# Nanobody recognition of a helix-strand site on an AlbA-2 domain protein

## The partners and the site

The target was a Schlafen AlbA-2 domain-containing protein from the bacterium Algoriphagus; the sequence used may be only one domain of it.

Target sequence: MYSEKIIQEFVNKLIKEKEGKCLDFKQKITSKSKIAKTISALANTEGGYLVIGISDQKKIIGIDPDEEAFMIESANEEYCTPKASIYMEEVKFLDKVESENPVLIEKTILLVKIEKSILEKIYCKQPNGELKAFHRVNDKTLAY

The binder was a nanobody, a single antibody domain that reaches its target mainly through three loops, CDR1, CDR2 and CDR3. Its residues are numbered here sequentially along the chain, not by an antibody scheme.

Starting nanobody: EVQLVESGGGLVQAGGSLRLSCVASGISLNHLTLAWYRQPPGNERDWVATIFFDYTKSADSVKGRFTVSRDNAKNTLYLQMNSLEPEDTATYYCWDYHRDIWGQGTLVTVSS

Modelled complex:
């Protein structure tokens, strides 16, 4: 109960911040190879947070936390070498659905903490078999 | 396999300080959402503080006096308790939010 509220408060603070070297928002994970680049970039820069289930307008839209966690774990396992150090928290919010009969529904987001990789860069496997490391420049994920 | 073990409790005079430890085995505390709770004699468990990643928050009743922290290298959660009052007398438990795992507790007695 109290711990859930504290986590919700933390996420609400992150949502008010701009994306940058240490923070990225996604509505949903659609490509393991693409999110692996974001994981690599965050880990290789300063670490940070990836928040999944947030629209471009900073609205909590919700996701299936098991599905998104599987995508993150698989992206790290299959595409990152070495694997990044990642931790995840499901965070639930109540949202009011606009309708003739407004109701509260539960929306879940996935908060992903990616630790800075200190000893070596995290590389991503490319389609041609090459390994590339990525980094954050402002809110963008770029190859070195 | 996963165990949480509290230590550092004891008898202390009002105004004194104690540091409680919660050592984990079978799991890394770095990614855990963890909390301290306390159970005064004859009462229910009360929330004391939570740590989640690098974020912390404490109950109003202990704000400014108690600090929760984590040492990842030692796989240990801490509760630093300062300016102790007789009302802080309780058994203190650490708790893993997701696994709903409690330690055995450590008794803190604050004498007036």
């Amino acid at each position: 109960m109290y711990s859930e509220k504290i986590i919700q408060e933390f996420v609400n603070k992150l949502i008010k911040e701009k994306e940058g070297k240490c923070l990225d928002f996604k509505q949903k994970i659609t490509s393991k190879s693409k999110i692996a680049k974001t994981i690599s970039a965050l880990a290789n820069t300063e670490g940070g947070y990836l928040v999944i289930g947030i629209s471009d307008q900073k609205k909590i839209i919700g996701i299936d936390p098991d599905e998104e966690a599987f995508m993150i774990e698989s992206a790290n396992e299959e595409y990152c070498t070495p694997k990044a150090s990642i931790y995840m928290e499901e965070v639930k919010f109540l949202d009011k659905v606009e309708s003739e009969n407004p109701v509260l529904i539960e929306k879940t987001i996935l908060l992903v903490k990616i630790e800075k990789s200190i000893l070596e860069k995290i590389y991503c496997k490319q389609p041609n078999g090459e390994l590339k490391a990525f980094h954050r420049v402002n809110d963008k994920t770029l190859a070195y | 396999e996963v165990q949480l073990v509290e230590s550092g409790g004891g008898l202390v005079q009002a105004g004194g300080s104690l540091r409680l430890s919660c050592v984990a085995s079978g799991i890394s505390l770095n990614h855990l959402t963890l909390a301290w709770y306390r159970q005064p004699p004859g009462n229910e468990r009360d929330w004391v503080a939570t740590i989640f990643f690098d974020y912390t928050k404490s109950a109003d009743s202990v704000k400014g006096r108690f600090t929760v922290s984590r040492d990842n290298a030692k796989n240990t959660l801490y509760l630093q308790m300062n300016s102790l009052e007789p009302e802080d007398t309780a058994t203190y438990y650490c708790w893993d939010y997701h696994r709903d795992i409690w330690g055995q507790g450590t008794l803190v007695t604050v004498s007036s």

Structures and outcomes alike were computed, by predicting each complex and judging its interface; nothing was measured.

The site on the target combined a helical face (Tyr2, Ser3, Glu4, Ile6, Ile7, Glu9, Phe10, Lys13) with neighboring strands (Tyr49, Tyr87, Met88, Glu89, Leu111, Lys113) and the loop residues Met1 and Glu115. It therefore offered greasy patches interrupted by charges of both signs. In the starting model, binder residues Trp47, Phe52, Tyr55 and Lys57 lay against the helix, with Lys57 also forming a salt bridge to Glu9. Binder Phe53 sat on the strands, beside a salt bridge between binder Asp54 and target Lys113. Binder Thr33 and His98 both hydrogen-bonded to target Glu89.

Each design below was compared with the incumbent, the best design up to that point.

## Where the three loops meet the helix

The first design combined Ser28Thr + Phe52Val + His98Asn. Ser28 had no steady contact with the target, Phe52 packed against target Ile7 and Phe10, and His98 both hydrogen-bonded to and packed on target Glu89. Computed binding went up, and this design became the incumbent. Val52 kept Ile7 but lost Phe10, while Asn98 kept the hydrogen bond to Glu89. Elsewhere, binder Tyr55 gained a hydrogen bond to target Glu9. A smaller residue at 52 may have let the neighboring CDR2 side chains settle better, but the three mutations were not separated.

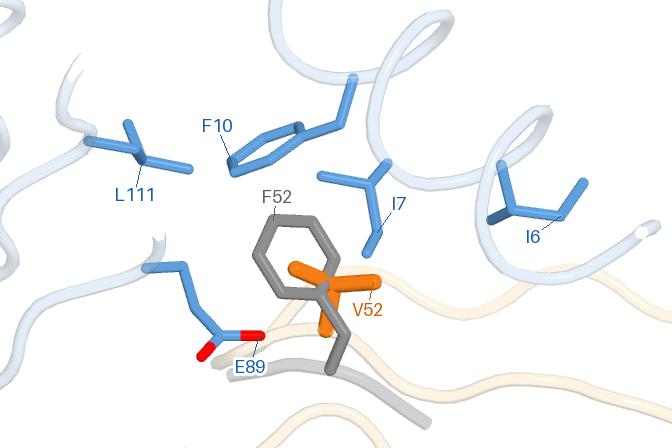
Close-up of Phe52Val near target residues Ile6, Ile7, Phe10, Glu89 and Leu111, with the old side chain in gray, the new one in orange and the target's residues in blue. These views use one predicted model apiece and draw its polar contacts as dashes; only those that persist from model to model count as bonds in the text.

The next design carried His31Tyr + Ala35Leu + Lys57Arg. In the incumbent, His31 packed on target Tyr87 and Glu115 and hydrogen-bonded to Glu115; Ala35 only grazed Ser3; Lys57 packed on Ile6 and Glu9 and held its salt bridge to Glu9. The combination was expected to hurt binding, so the incumbent stayed. Tyr31 still reached Tyr87 and Glu115, and Arg57 preserved the salt bridge. However, binder Thr50 lost its contacts with target Ser3, and binder Val52 lost Ile7. The bulkier Leu35, which now packed on Ser3, may have disturbed that area, though no single mutation can be blamed.

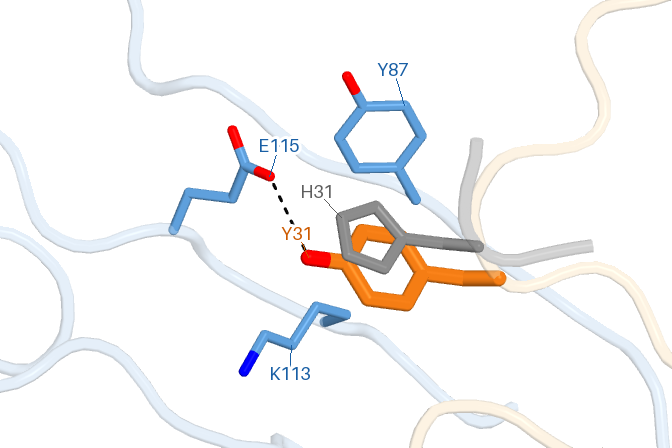
Close-up of His31Tyr near target residues Tyr87, Lys113 and Glu115.

Thr33Val was then tried alone. In CDR1, Thr33 packed on target Ile7 and hydrogen-bonded to Glu89. The change was expected to enhance affinity, and the new design replaced the incumbent. Val33 gave up the hydrogen bond but packed on both Ile7 and the side of Glu89, while binder Tyr97 regained packing on Ser3. A likely reason is that a nonpolar side chain suits the greasy surface of Ile7, with Asn98 still available to hydrogen-bond with Glu89.

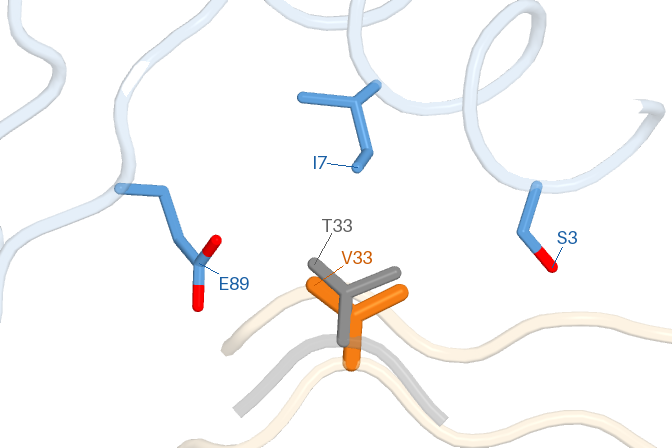
Close-up of Thr33Val near target residues Ser3, Ile7 and Glu89.

The same region was probed again with Val33Ile + Val52Thr + Trp95Phe. Val33 packed on Ile7 and Glu89, Val52 on Ile7, and Trp95 made only marginal contact with Ser3. Computed binding went down sharply, and the incumbent was retained. The prediction no longer placed the nanobody reliably, so there were no new contacts to interpret. Thr52 is more polar than valine and may have suited Ile7 less well, but the joint failure cannot be assigned to it.

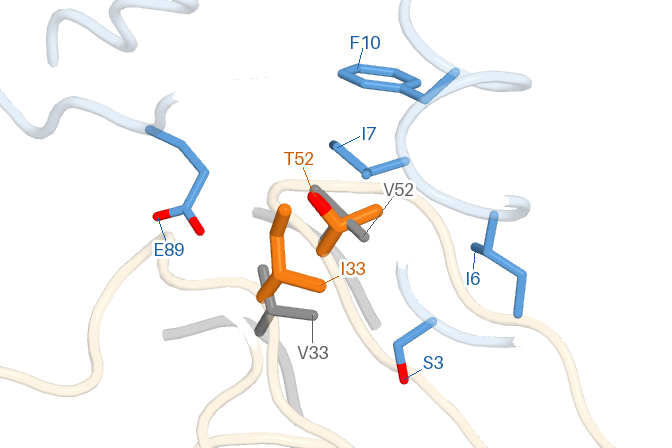
Close-up of Val33Ile and Val52Thr near target residues Ser3, Ile6, Ile7, Phe10 and Glu89.

## The CDR2 tip over the strands

Asp54Ser tested the charged residue at the tip of CDR2. Asp54 hydrogen-bonded to target Tyr49 and formed a salt bridge with Lys113. The mutation was expected to reduce affinity greatly, and the incumbent held. Ser54 made only slight contact with Tyr49 and none with Lys113. A new hydrogen bond from the backbone of binder Leu32 to Glu89 did not make up for this. The simplest inference is that Lys113 was left without its negative partner.

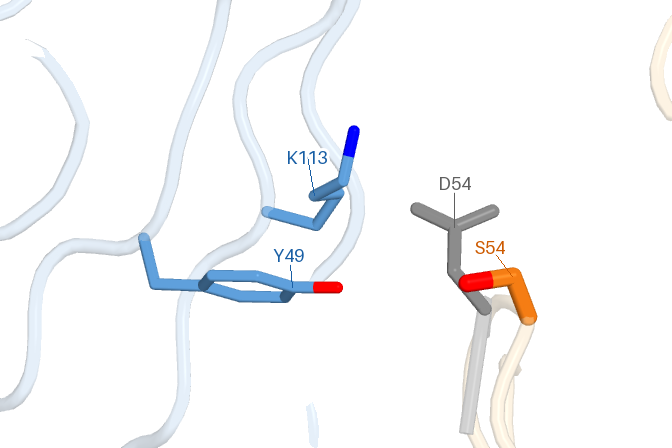
Close-up of Asp54Ser near target residues Tyr49 and Lys113.

At the same position, Asp54Arg replaced the negative side chain, with its links to Tyr49 and Lys113, by a positive one. Computed binding again fell far below the incumbent, which was kept. Arg54 sat near Lys113 with the same charge, and binder Tyr55 also lost its hydrogen bond to Glu9. Repulsion between the two positive groups, on top of the lost salt bridge, probably contributed.

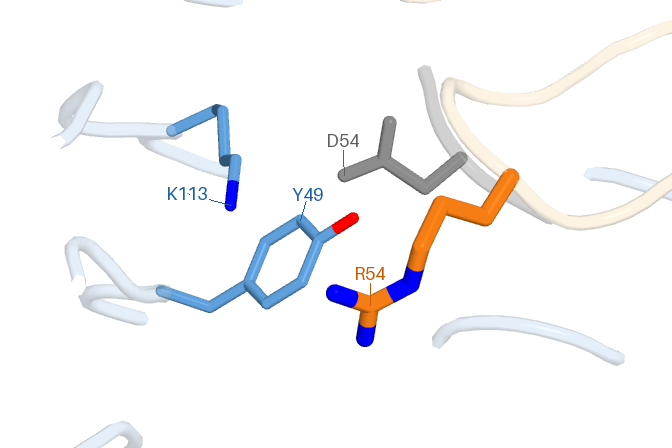
Close-up of Asp54Arg near target residues Tyr49 and Lys113.

Attention moved to the adjacent Phe53Ile. Phe53 had the broadest set of contacts in the interface, packing on target Tyr49, Tyr87, Glu89, Leu111 and Lys113. Its replacement was expected to hurt binding badly, and the incumbent remained in place. Ile53 touched only Tyr49 and Lys113. The likely reason is size and shape: isoleucine is greasy, but it lacks the broad aromatic ring that covered this patch.

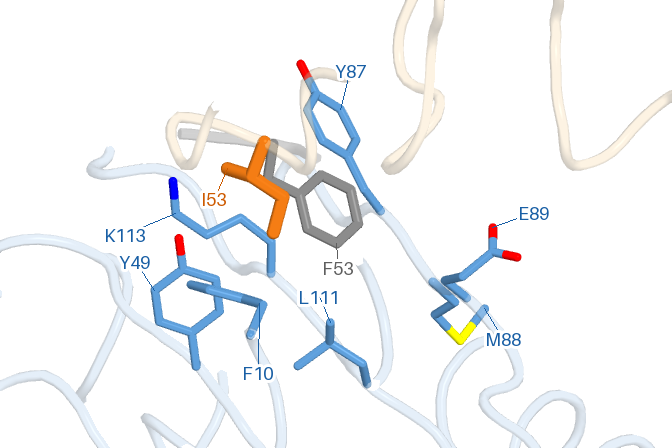
Close-up of Phe53Ile near target residues Phe10, Tyr49, Tyr87, Met88, Glu89, Leu111 and Lys113.

Phe53Leu offered a different greasy side chain in place of the same broad packing. This design also lost much of its computed binding, leaving the incumbent unchanged. Leu53 kept Tyr49, Leu111 and Lys113 and gained Phe10, but no longer packed on Tyr87 or Glu89. Binder Asn72 now packed on Tyr87, evidently without restoring what was lost. As with isoleucine, the missing aromatic ring is the plausible cause.

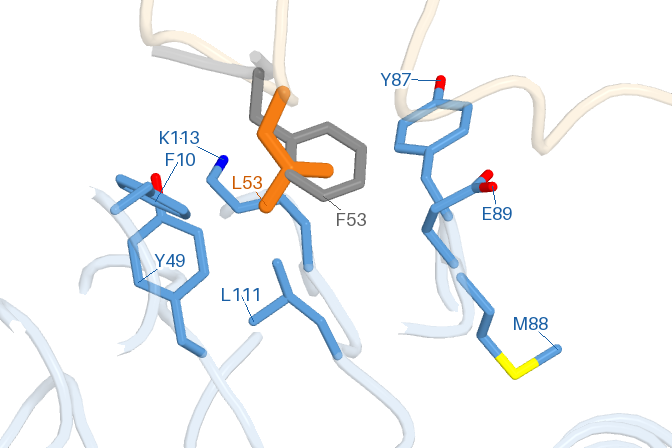
Close-up of Phe53Leu near target residues Phe10, Tyr49, Tyr87, Met88, Glu89, Leu111 and Lys113.

## Charges and rings along the helix

Val33Gly + Lys57Asp + Asn98Asp changed all three loops. Val33 packed on Ile7 and Glu89, Lys57 packed on Ile6 and Glu9 with a salt bridge to Glu9, and Asn98 hydrogen-bonded to Glu89. Predicted affinity dropped steeply, and the incumbent stood. No dependable binding arrangement emerged. Both new aspartates would bring negative charge toward target glutamates, a probable source of repulsion, although the loss of the Val33 side chain came at the same time.

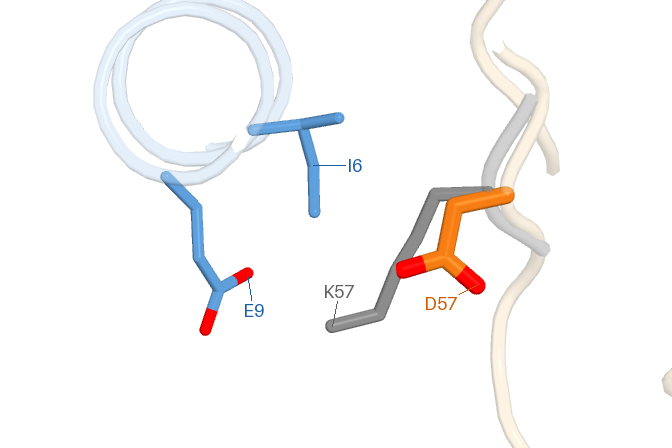
Close-up of Lys57Asp near target residues Ile6 and Glu9.

A further design joined His31Tyr + Ala35Gly + Tyr55Gly. His31 contacted Tyr87 and Glu115, Ala35 barely reached Ser3, and Tyr55 packed on Ile6 and Phe10 while hydrogen-bonding to Glu9. The set was expected to be strongly harmful, and the incumbent was not displaced. The model could not settle on a position for the binder. Glycine at 55 removes the entire side chain that bridged greasy and charged parts of the helix, which may explain much of the damage, but the design does not isolate it.

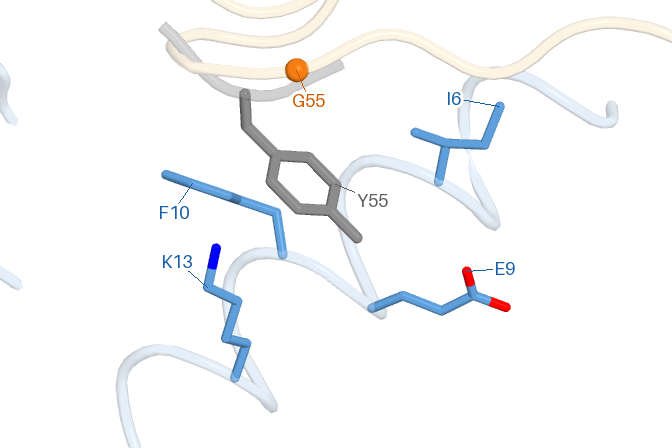
Close-up of Tyr55Gly near target residues Ile6, Glu9, Phe10 and Lys13.

Tyr55Lys examined that position alone, exchanging the ring that packed on Ile6 and Phe10 and hydrogen-bonded to Glu9 for a flexible, positively charged chain. Computed binding collapsed relative to the incumbent, which was carried forward. Here the single mutation was enough to cost the model its confident placement. Lysine could in principle pair with Glu9, so the loss of the aromatic surface is the more likely reason.

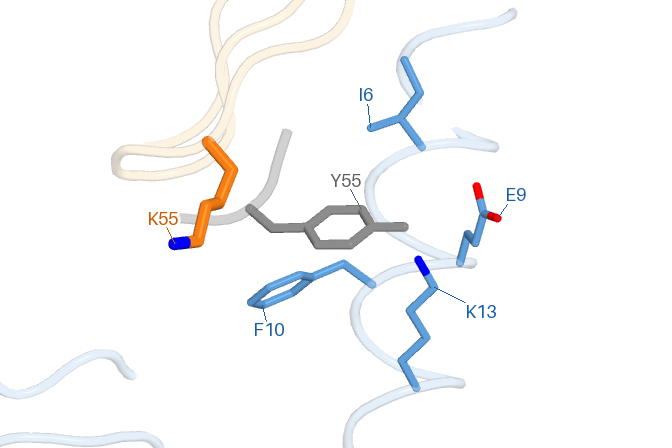
Close-up of Tyr55Lys near target residues Ile6, Glu9, Phe10 and Lys13.

Next came His31Asn + Asp54Met + Tyr55Met. This altered His31 at Tyr87 and Glu115, Asp54 at Tyr49 and Lys113, and Tyr55 at Ile6, Phe10 and Glu9. A large loss of affinity was predicted, and the incumbent survived. Again the binder had no reliable location. Methionine at 54 cannot provide the negative charge opposite Lys113, a likely part of the problem, but the separate contributions remain unknown.

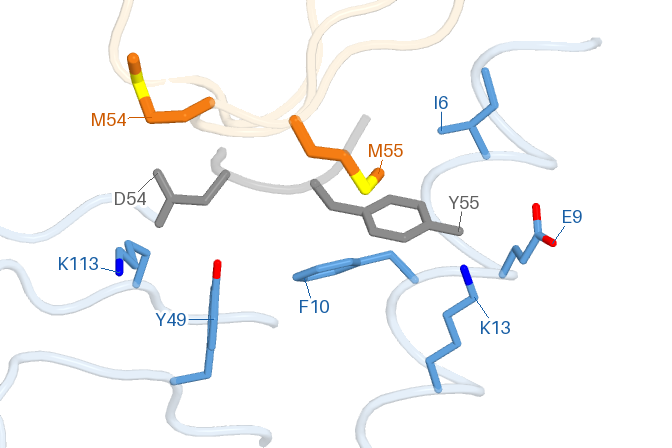
Close-up of Tyr55Met and Asp54Met near target residues Ile6, Glu9, Phe10, Lys13, Tyr49 and Lys113.

His31Ser + Phe53Leu + Asp54Pro affected the strand side. His31 met Tyr87 and Glu115, Phe53 covered the wide patch from Tyr49 to Lys113, and Asp54 held Tyr49 and Lys113. The outcome was much poorer computed binding, with no change of incumbent. The predicted pose was too uncertain to read contacts from. Phe53Leu had already been very harmful alone, and proline also removes the charge at 54, so a poor result is unsurprising even though the shares cannot be divided.

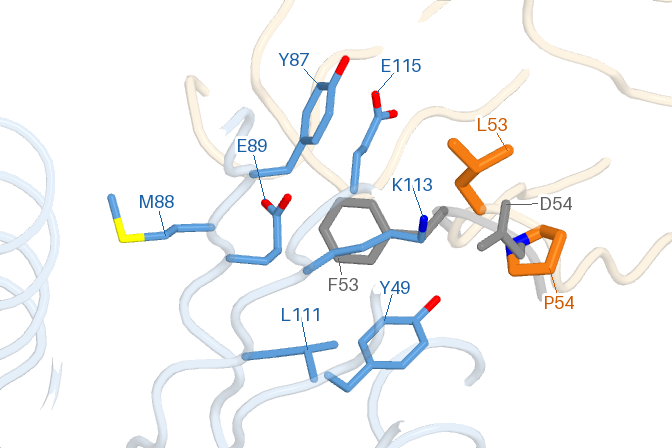
Close-up of Phe53Leu and Asp54Pro near target residues Tyr49, Tyr87, Met88, Glu89, Leu111, Lys113 and Glu115.

Thr50Gln + Asp54Ser + Tyr55Phe followed. Thr50 hydrogen-bonded to Ser3 and packed on Ser3 and Ile6; Asp54 and Tyr55 had the polar and packing contacts already described. The combination was expected to weaken binding severely, and the incumbent persisted. No trustworthy interface was predicted. Asp54Ser alone had produced a large loss, so it probably contributed here; whether Phe55, which keeps the ring but not the hydroxyl, would be tolerated by itself was left open.

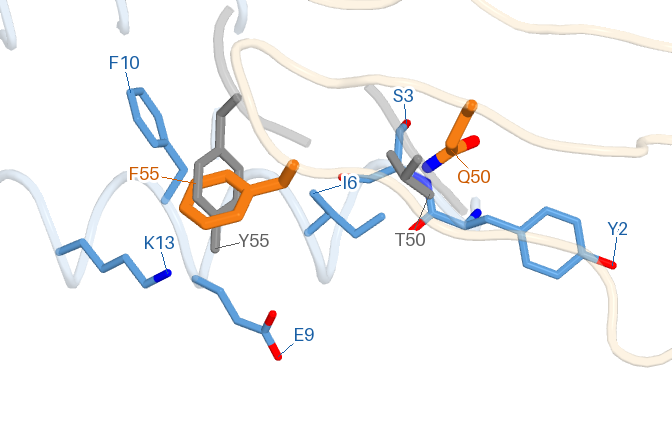
Close-up of Thr50Gln and Tyr55Phe near target residues Tyr2, Ser3, Ile6, Glu9, Phe10 and Lys13.

Another triple design, Thr50Asp + Tyr55Arg + Tyr97His, replaced Thr50 at Ser3 and Ile6, Tyr55 at Ile6, Phe10 and Glu9, and Tyr97 where it packed on Ser3, Glu4 and Ile7. Computed binding went down by a wide margin, and the incumbent kept its place. The binder's placement was once more unresolved. Arg55, like Lys55, lacks the aromatic ring, which may have mattered, but the other two changes obscure its effect.

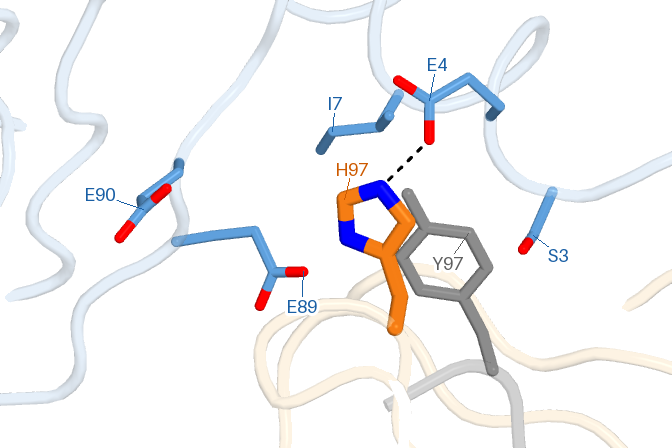
Close-up of Tyr97His near target residues Ser3, Glu4, Ile7, Glu89 and Glu90.

## The outer part of CDR1

Leu29Ile + Asn30Ser + Leu32His changed residues at the margin of the interface. Leu29 and Leu32 had no steady target contact, and Asn30 only brushed Tyr87. The design was expected to help binding, and it became the new incumbent. None of the replacement side chains made a steady contact with the target, although the backbone of binder Asp54 gained a hydrogen bond to Tyr49. The contacts do not explain clearly why the change helped; an indirect effect on the loops is possible.

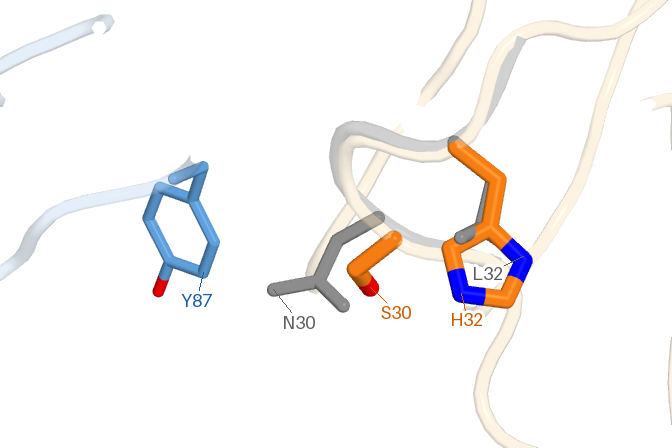
Close-up of Leu32His and Asn30Ser near target residue Tyr87.

This last incumbent was the best design overall, with computed binding far above the start. It carried Ser28Thr, Leu29Ile, Asn30Ser, Leu32His, Thr33Val, Phe52Val and His98Asn.

Best nanobody: EVQLVESGGGLVQAGGSLRLSCVASGITISHHVLAWYRQPPGNERDWVATIVFDYTKSADSVKGRFTVSRDNAKNTLYLQMNSLEPEDTATYYCWDYNRDIWGQGTLVTVSS

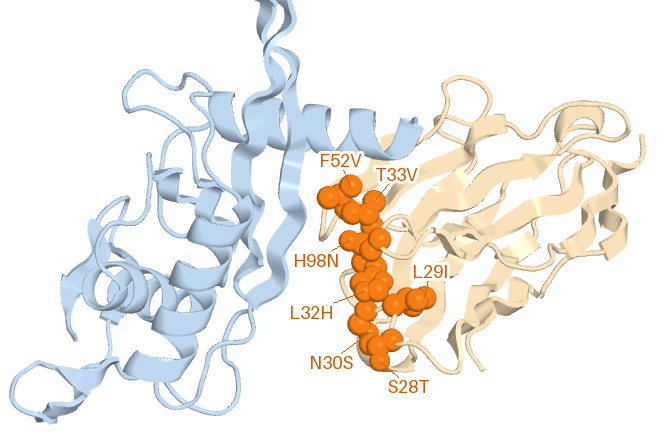
The whole final complex, with the target in pale blue, the binder in pale orange and the side chains that differ from the start shown as orange spheres.

## What this target wants from a binder

The predictions favor a CDR2 that spans both halves of the site. The clearest requirement was at binder position 53, where phenylalanine covered Tyr49, Tyr87, Glu89, Leu111 and Lys113; isoleucine and leucine each failed alone, so a smaller aliphatic side chain is best avoided. Position 54 favored aspartate opposite Lys113. Serine and arginine were each very harmful there, which argues against losing or reversing the negative charge.

Position 55 favored tyrosine, which packed on Ile6 and Phe10 and hydrogen-bonded to Glu9. Lysine failed alone; glycine, methionine, arginine and phenylalanine appeared only in failed combinations, so their individual effects are less certain.

At position 33, valine was predicted to be better than threonine against Ile7, while isoleucine and glycine were never tested alone. Valine at 52 and asparagine at 98 belonged to a successful combination and are reasonable choices, not isolated lessons. A positive residue at 57 suits Glu9, and aspartate there looks risky, but position 57 was changed only alongside others. The same caution applies to keeping Thr50, Tyr97 and His31. Finally, the gain from the outer CDR1 mutations suggests that residues without direct contacts can still matter, for reasons these models leave unresolved.